Designing a helical minibinder against 3-isopropylmalate dehydratase

The site on this bacterial 3-isopropylmalate dehydratase posed a problem of mixed chemistry. Its helices presented aliphatic and aromatic side chains among arginines, a lysine, glutamates and asparagines, so a binder had to cover greasy surface while accommodating polar groups that are costly to take out of water.

The target sequence was: MKTEITGRVIKLGDNIDTDIIIPTQYMTLPSIKEMCQFAFSPLRPDLVKIVRPGDIMVAGKNFGCGSSREQAPEILKELGFVAVVAKSFARIFYRNAMNNGLLVVQSPQLCDTATEGKMISIDLRKNRIPENLLAMLEAGGLVNYYKQLNARGKSGLDAGGNT

The starting binder, 87 residues long, was: SDEEDAAIDAALDELEEDLARELFRYFRRVERESPRELRRARRRIRRRFRRRARREFPPDIVDEVNGLIENILSMAFRNHREDLRRR

Here is the predicted structure of the unmutated complex.
Amino acid sequence: MKTEITGRVIKLGDNIDTDIIIPTQYMTLPSIKEMCQFAFSPLRPDLVKIVRPGDIMVAGKNFGCGSSREQAPEILKELGFVAVVAKSFARIFYRNAMNNGLLVVQSPQLCDTATEGKMISIDLRKNRIPENLLAMLEAGGLVNYYKQLNARGKSGLDAGGNT
Amino acid sequence: SDEEDAAIDAALDELEEDLARELFRYFRRVERESPRELRRARRRIRRRFRRRARREFPPDIVDEVNGLIENILSMAFRNHREDLRRR
Repeated sequence: MKTEITGRVIKLGDNIDTDIIIPTQYMTLPSIKEMCQFAFSPLRPDLVKIVRPGDIMVAGKNFGCGSSREQAPEILKELGFVAVVAKSFARIFYRNAMNNGLLVVQSPQLCDTATEGKMISIDLRKNRIPENLLAMLEAGGLVNYYKQLNARGKSGLDAGGNT
Repeated sequence: SDEEDAAIDAALDELEEDLARELFRYFRRVERESPRELRRARRRIRRRFRRRARREFPPDIVDEVNGLIENILSMAFRNHREDLRRR
């Protein structure tokens, strides 16, 4: 993984809950791709038309609050976001995002300086993301990460024991 | 408190690791199981880890932990079914 991620900002506020990310009424759609058309519809229905692959979402406090939904991180990835930066995250959303291979970064400093439509850069070393989380993100999520670790263990190579 | 949050986060780390290891161990053994057998295994693993969640976490977050367990199960079994379809 690069030591730095650069992308265009799409900026939201505080308390972006999972019902904002994907409203309950669309959870019956058959695919993540179809759900994406309605992402953020309660707050910013035009977001799905302007987002580009490589964009970075920047938000305020309590991103991902509300009901736990694995579809929320998947939708953010499918829309093309390479990361979400927020002042804080709901505990379970943070873990679901990382487990699904979506980079989430808690940084009030980046949030305060980011402007809609401008480029920002995330220094992965400065934000002290643990090496096992970086490896998990590179693998595309928790399940793929453990598949890789066990494949190396079968060949006699270890991934290291530090967690 | 910060101490309670750290303890909860450590327990979540352990639960996630143990669940991922259990799933990989299962998928390695069962390359050709039927959809019915896969559903039965998913229910068994879910039940085990939900029991652990009730035992190891404060009652007020158990529903959130159960949501995390289900999210990992959904991802893992979906990926496994896709792997089988490619064979």

All structures were computed, and each change in binding reflects how a prediction model rated that variant's interface, with nothing measured.

The binder lay against the target with its first and third helices. On helix 1, Asp5, Asp9, Asp13 and Glu16 gathered around the target's Arg91 and Arg95, while Ala20 and Phe24 met the target helix running from Leu142 to Asn150. Helix 3 stretched from the target's Ile92 to its Lys147. Each round altered the current lead, the best design so far, which at first was the starting binder.

Round 1 combined R78Y and D83S on helix 3 and was predicted to destabilize the complex. Arg78 had formed a salt bridge with the target's Glu74, and Asp83 with its Lys147, whereas neither neutral replacement held a lasting contact. A new hydrogen bond from binder Ser74 to target Glu70 apparently did not make up for the lost charge pairing, though the cost could not be divided between the substitutions.

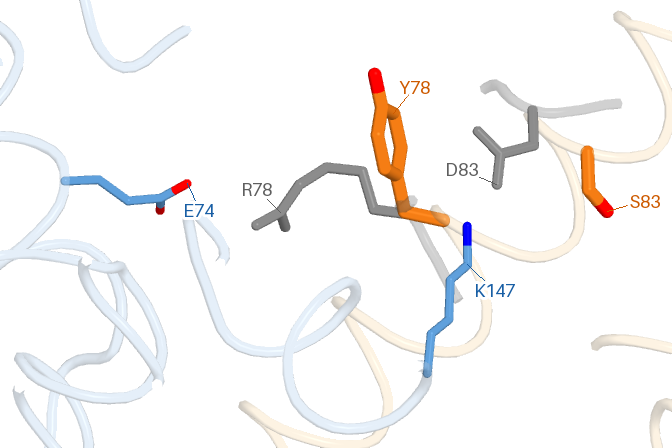
R78Y and D83S are shown with target Glu74 and Lys147, with old side chains in gray, new ones in orange and target residues in blue. Here and below, any dashes link polar atoms that lie close in one sampled model; the description keeps to bonds found in a majority of the models.

In round 2, L12I on helix 1 and L73I on helix 3 also lowered the predicted stability. Ile12 rested on the target's Arg91 and Arg95 as leucine had, and position 73 had no settled contact in either form. The contacts offered little explanation, although isoleucine branches close to the backbone and generally suits a helix less well than leucine.

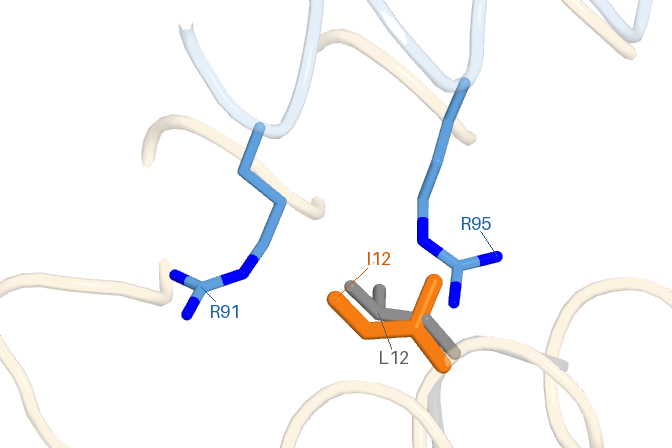
L12I is shown with target Arg91 and Arg95.

A20W, in round 3, was predicted to destabilize the complex. The tryptophan kept alanine's contacts with target Leu142 and Tyr146 and added Val143, but the binder's neighboring Glu17 and Arg21 lost their hold on Tyr146. The rigid indole may have gained its extra surface by crowding this part of helix 1.

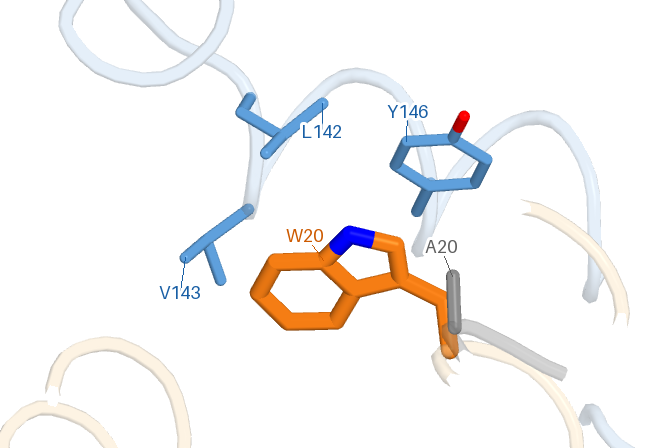
A20W is shown with target Leu142, Val143 and Tyr146.

Round 4 tried I8V, which left the predicted stability essentially unchanged, and it was not kept. Either side chain lay against the target's Arg91, so isoleucine's extra carbon seemed to add little near the start of helix 1.

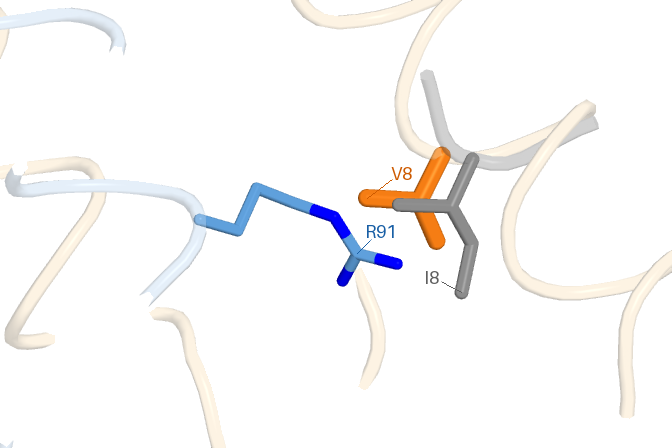
I8V is shown beside target Arg91.

Pairing D5N with E64L in round 5 gave a complex predicted to be less stable. On helix 1, the salt bridge from Asp5 to target Arg91 became a hydrogen bond from a neutral amide. On helix 3, Leu64 touched target Ile92 as glutamate had. Each substitution removed a negative charge near the target's arginines, and either could have been responsible.

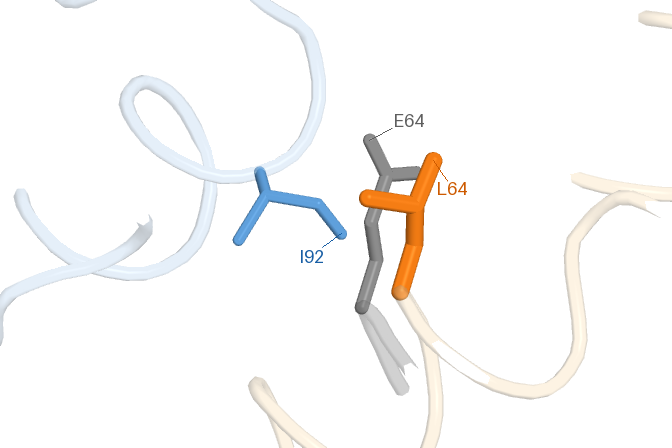
E64L is shown beside target Ile92.

Round 6 introduced N71R, which was predicted to destabilize the complex severely. Asn71, in the middle of helix 3, had nestled against target Glu70 and Asn96 and hydrogen bonded to the latter. Arginine stayed against these residues but exchanged that bond for one to the Glu70 backbone. A short amide probably fitted this polar recess better than a long cation, despite the acid nearby.

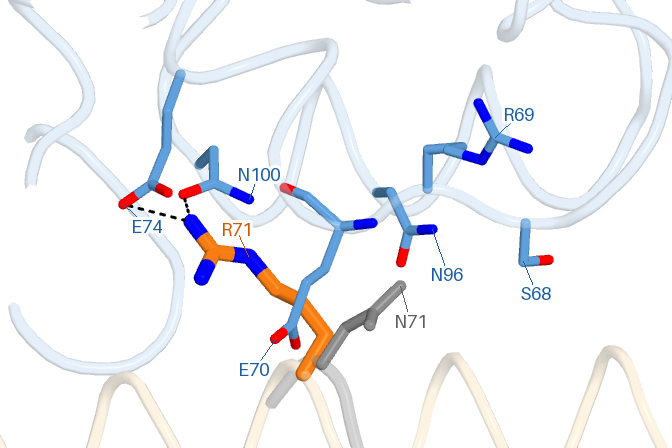
N71R is shown among target Ser68, Arg69, Glu70, Glu74, Asn96 and Asn100.

With D13Y in round 7, predicted stability hardly moved, and the current lead stood. Position 13 gave up its salt bridge to target Arg95 for packing and a hydrogen bond with target Asn132, and binder Asp9 also let go of Arg95. The new contacts, which included binder Phe24 and Asn79 reaching target Val143, may have offset those losses.

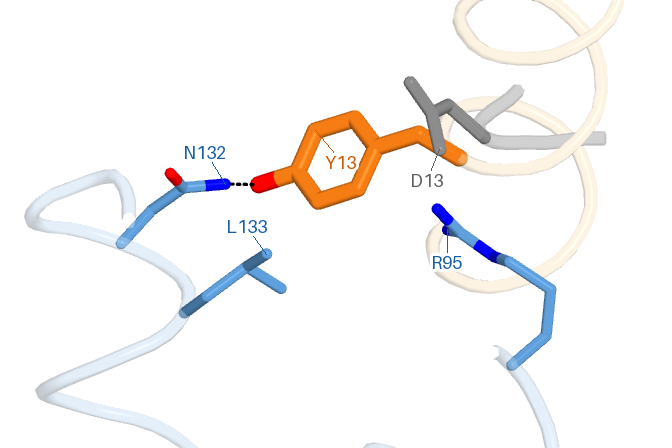
D13Y is shown with target Arg95, Asn132 and Leu133.

Round 8 put A20W together with E64Y, and the predicted destabilization was large. Ala20 had touched target Leu142 and Tyr146, and Glu64 target Ile92, but the variant could not be placed reliably enough to read new contacts. Since A20W alone had cost less, the tyrosine probably added to the damage.

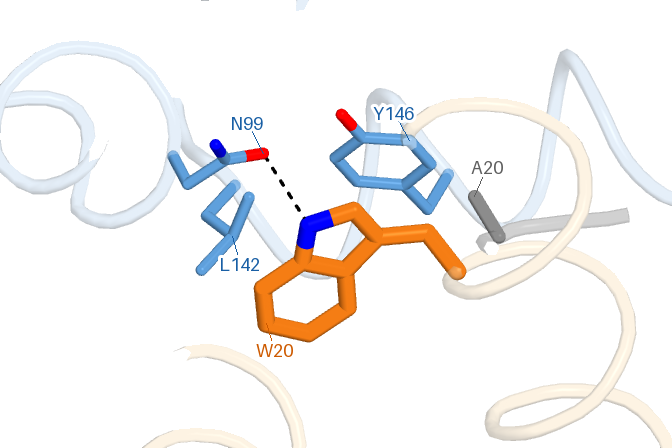
A20W is shown with target Asn99, Leu142 and Tyr146.

E64I alone, in round 9, was predicted to destabilize the complex greatly. Isoleucine still met target Ile92, but the binder shifted, with its Glu17 losing a hydrogen bond to target Tyr146 and its Phe24 settling against that ring. Together with the leucine and tyrosine variants, this suggested that position 64 preferred an acid, even beside a hydrophobic partner.

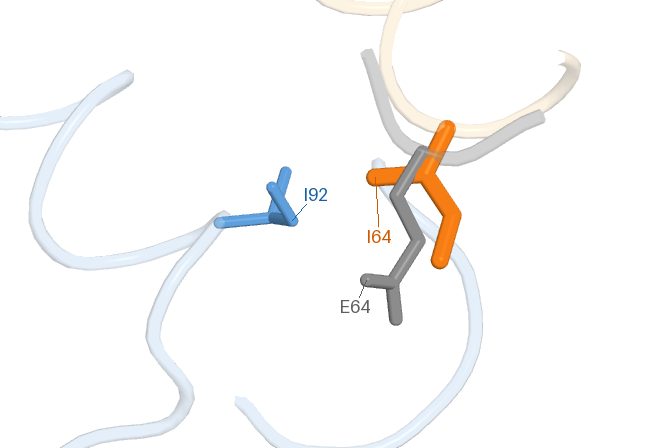
E64I is shown beside target Ile92.

Round 10 brought E64D and M75L, both on helix 3, and the pair was predicted to stabilize the complex. Asp64 preserved the charge and the contact with target Ile92. Leu75 stayed against target Asn99 and Asn100 but no longer reached Val143, which binder Asn79 now touched. Binder Ser74 gained a hydrogen bond to target Glu70, while binder Arg21 left target Tyr146. The shorter side chains may have let the helix seat better, though neither could be credited separately. Both were carried forward in the current lead.

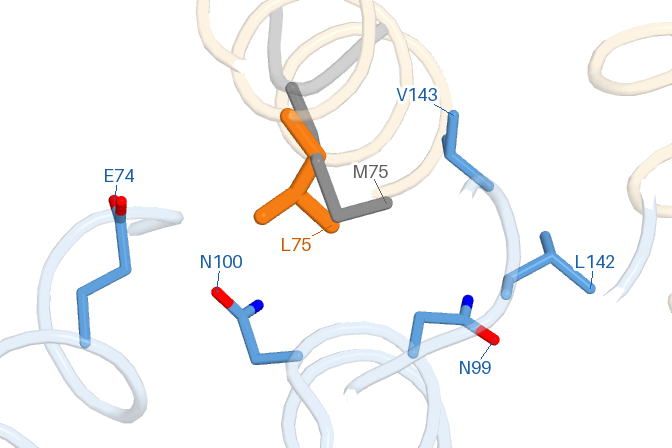
M75L is shown with target Glu74, Asn99, Asn100, Leu142 and Val143.

In round 11, L12A and A20G caused a steep fall in predicted stability. Leu12 in the current lead lay across target Arg91, Ile92 and Arg95, whereas alanine reached only Arg95. Gly20 lost target Leu142 and merely grazed Tyr146, and hydrogen bonds from helix 3 to target Glu70 and Asn144 disappeared. Lost packing and glycine's tendency to loosen a helix were both plausible causes.

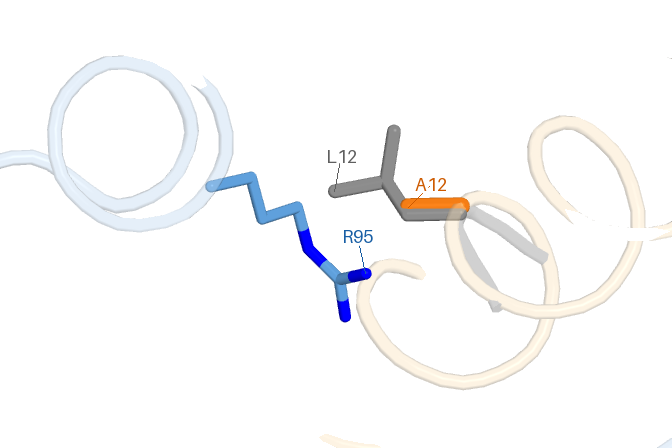
L12A is shown with target Arg95, with the old binder superimposed on the new pose.

L12Y followed in round 12 and was predicted to destabilize the complex. Tyrosine touched the same target residues as leucine, Arg91, Ile92 and Arg95, so the contacts did not account for the result. Leucine's shape perhaps fitted the aliphatic stems of the arginines better than a larger, smaller or differently branched side chain.

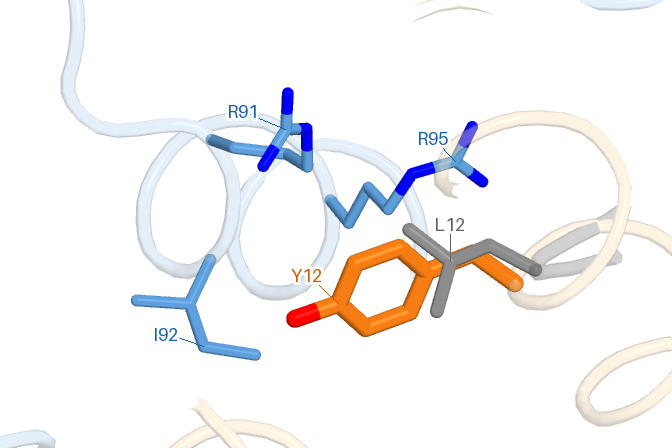
L12Y is shown with target Arg91, Ile92 and Arg95.

Round 13 tested A20M, which was predicted to stabilize the complex and joined E64D and M75L in the current lead. Methionine retained target Leu142 and Tyr146 and extended to Val143, although binder Glu17 stopped leaning on Tyr146 and binder Asn79 lost its hydrogen bond to target Asn144. Tryptophan had reached the same residues in the starting binder, so the difference probably lay in fit: a slim, flexible chain can follow a hydrophobic surface where an indole cannot.

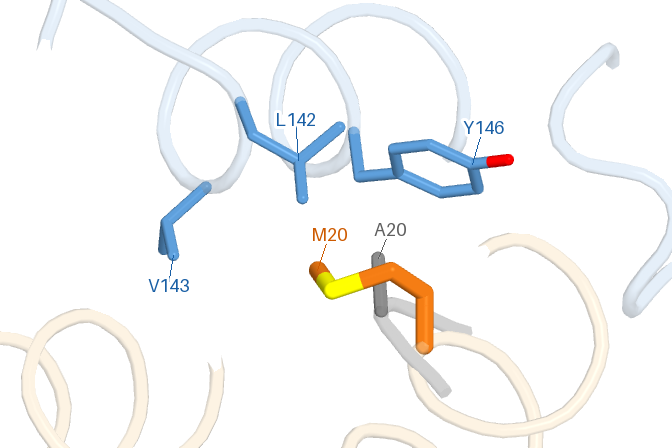
A20M is shown with target Leu142, Val143 and Tyr146.

F24M and N79S, in round 14, made no appreciable difference to predicted stability and were not adopted. On helix 1, Met24 kept target Tyr146 but lost Lys147. On helix 3, Ser79 gave up packing against target Val143 and Lys147 yet still hydrogen bonded to the lysine. Binder Arg86 no longer sat close to that lysine, and the reduced repulsion may have balanced the lost packing.

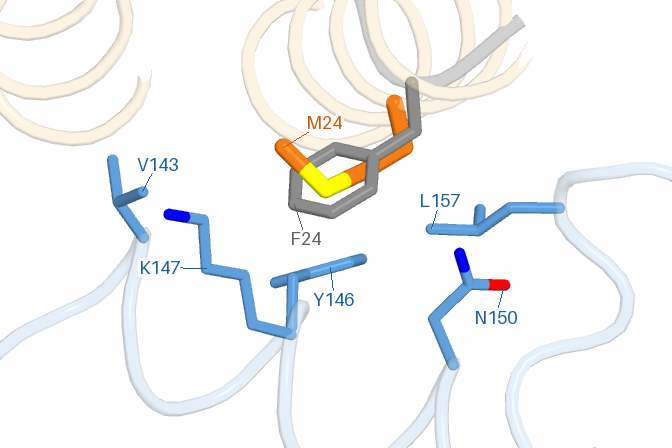
F24M is shown with target Val143, Tyr146, Lys147, Asn150 and Leu157.

Round 15 combined I8T and D9R on helix 1, and the prediction was a destabilized complex. Thr8 still touched target Arg91. Arg9 kept the backbone hydrogen bond to target Arg95 but forfeited aspartate's salt bridges to Arg91 and Arg95. Reversing a charge beside these arginines seemed the likelier cause, although it was not tested alone.

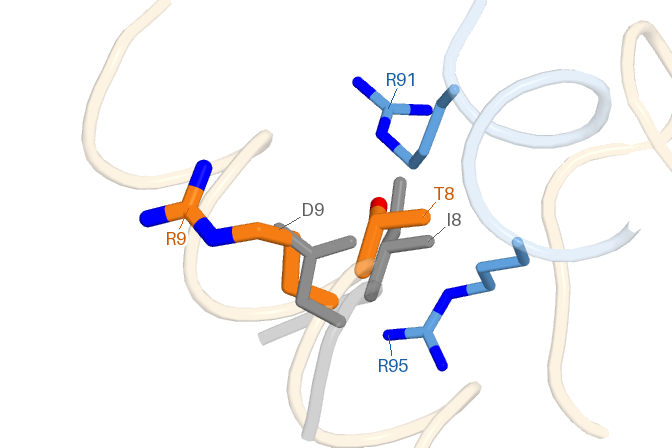
D9R and I8T are shown with target Arg91 and Arg95.

In round 16, R21H was predicted neither to stabilize nor to destabilize the complex appreciably, and arginine was retained. Arg21 had rested on Leu157 in a target loop, while histidine only brushed target Tyr146, suggesting that this helix 1 position contributed little.

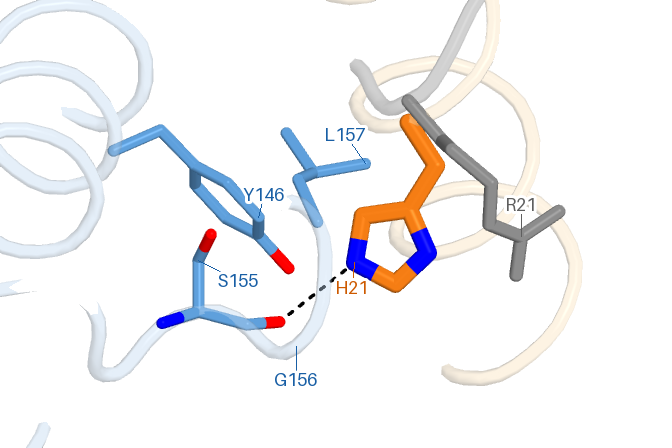
R21H is shown with target Tyr146, Ser155, Gly156 and Leu157.

The best design overall came from round 13 and carried A20M, E64D and M75L. Its interface was modelled with confidence, and its complex was predicted to be far more stable than the starting one.

Its sequence was: SDEEDAAIDAALDELEEDLMRELFRYFRRVERESPRELRRARRRIRRRFRRRARREFPPDIVDDVNGLIENILSLAFRNHREDLRRR

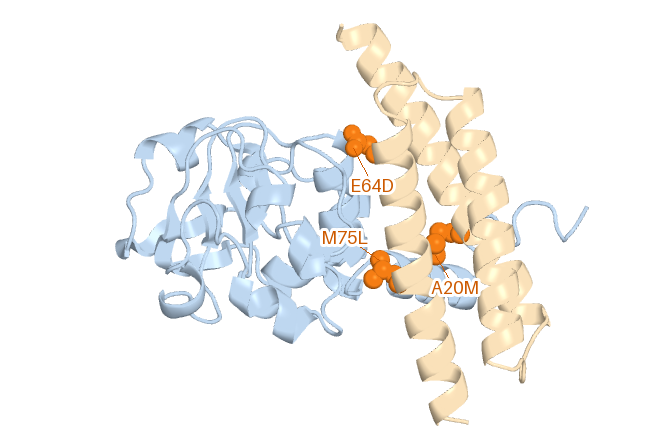
The whole final complex is shown with the target in pale blue, the binder in pale orange and the side chains from A20M, E64D and M75L as orange spheres.

For this target, the predictions favored an acidic face on helix 1, including Asp5 and Asp9, directed at target Arg91 and Arg95, with leucine at position 12 against those arginines and Ile92. At position 20 they favored a flexible hydrophobic residue, methionine, over target Leu142, Val143 and Tyr146. On helix 3 they favored aspartate at 64 together with leucine at 75, a small amide at 71, and Arg78 and Asp83 opposite target Glu74 and Lys147. Binder positions 8, 13, 21, 24 and 79 tolerated some change. The substitutions to avoid were tryptophan at 20, tyrosine at 12, arginine at 71 and hydrophobic residues at 64, along with combinations that shrank positions 12 and 20 or removed the complementary charges at either end of the interface.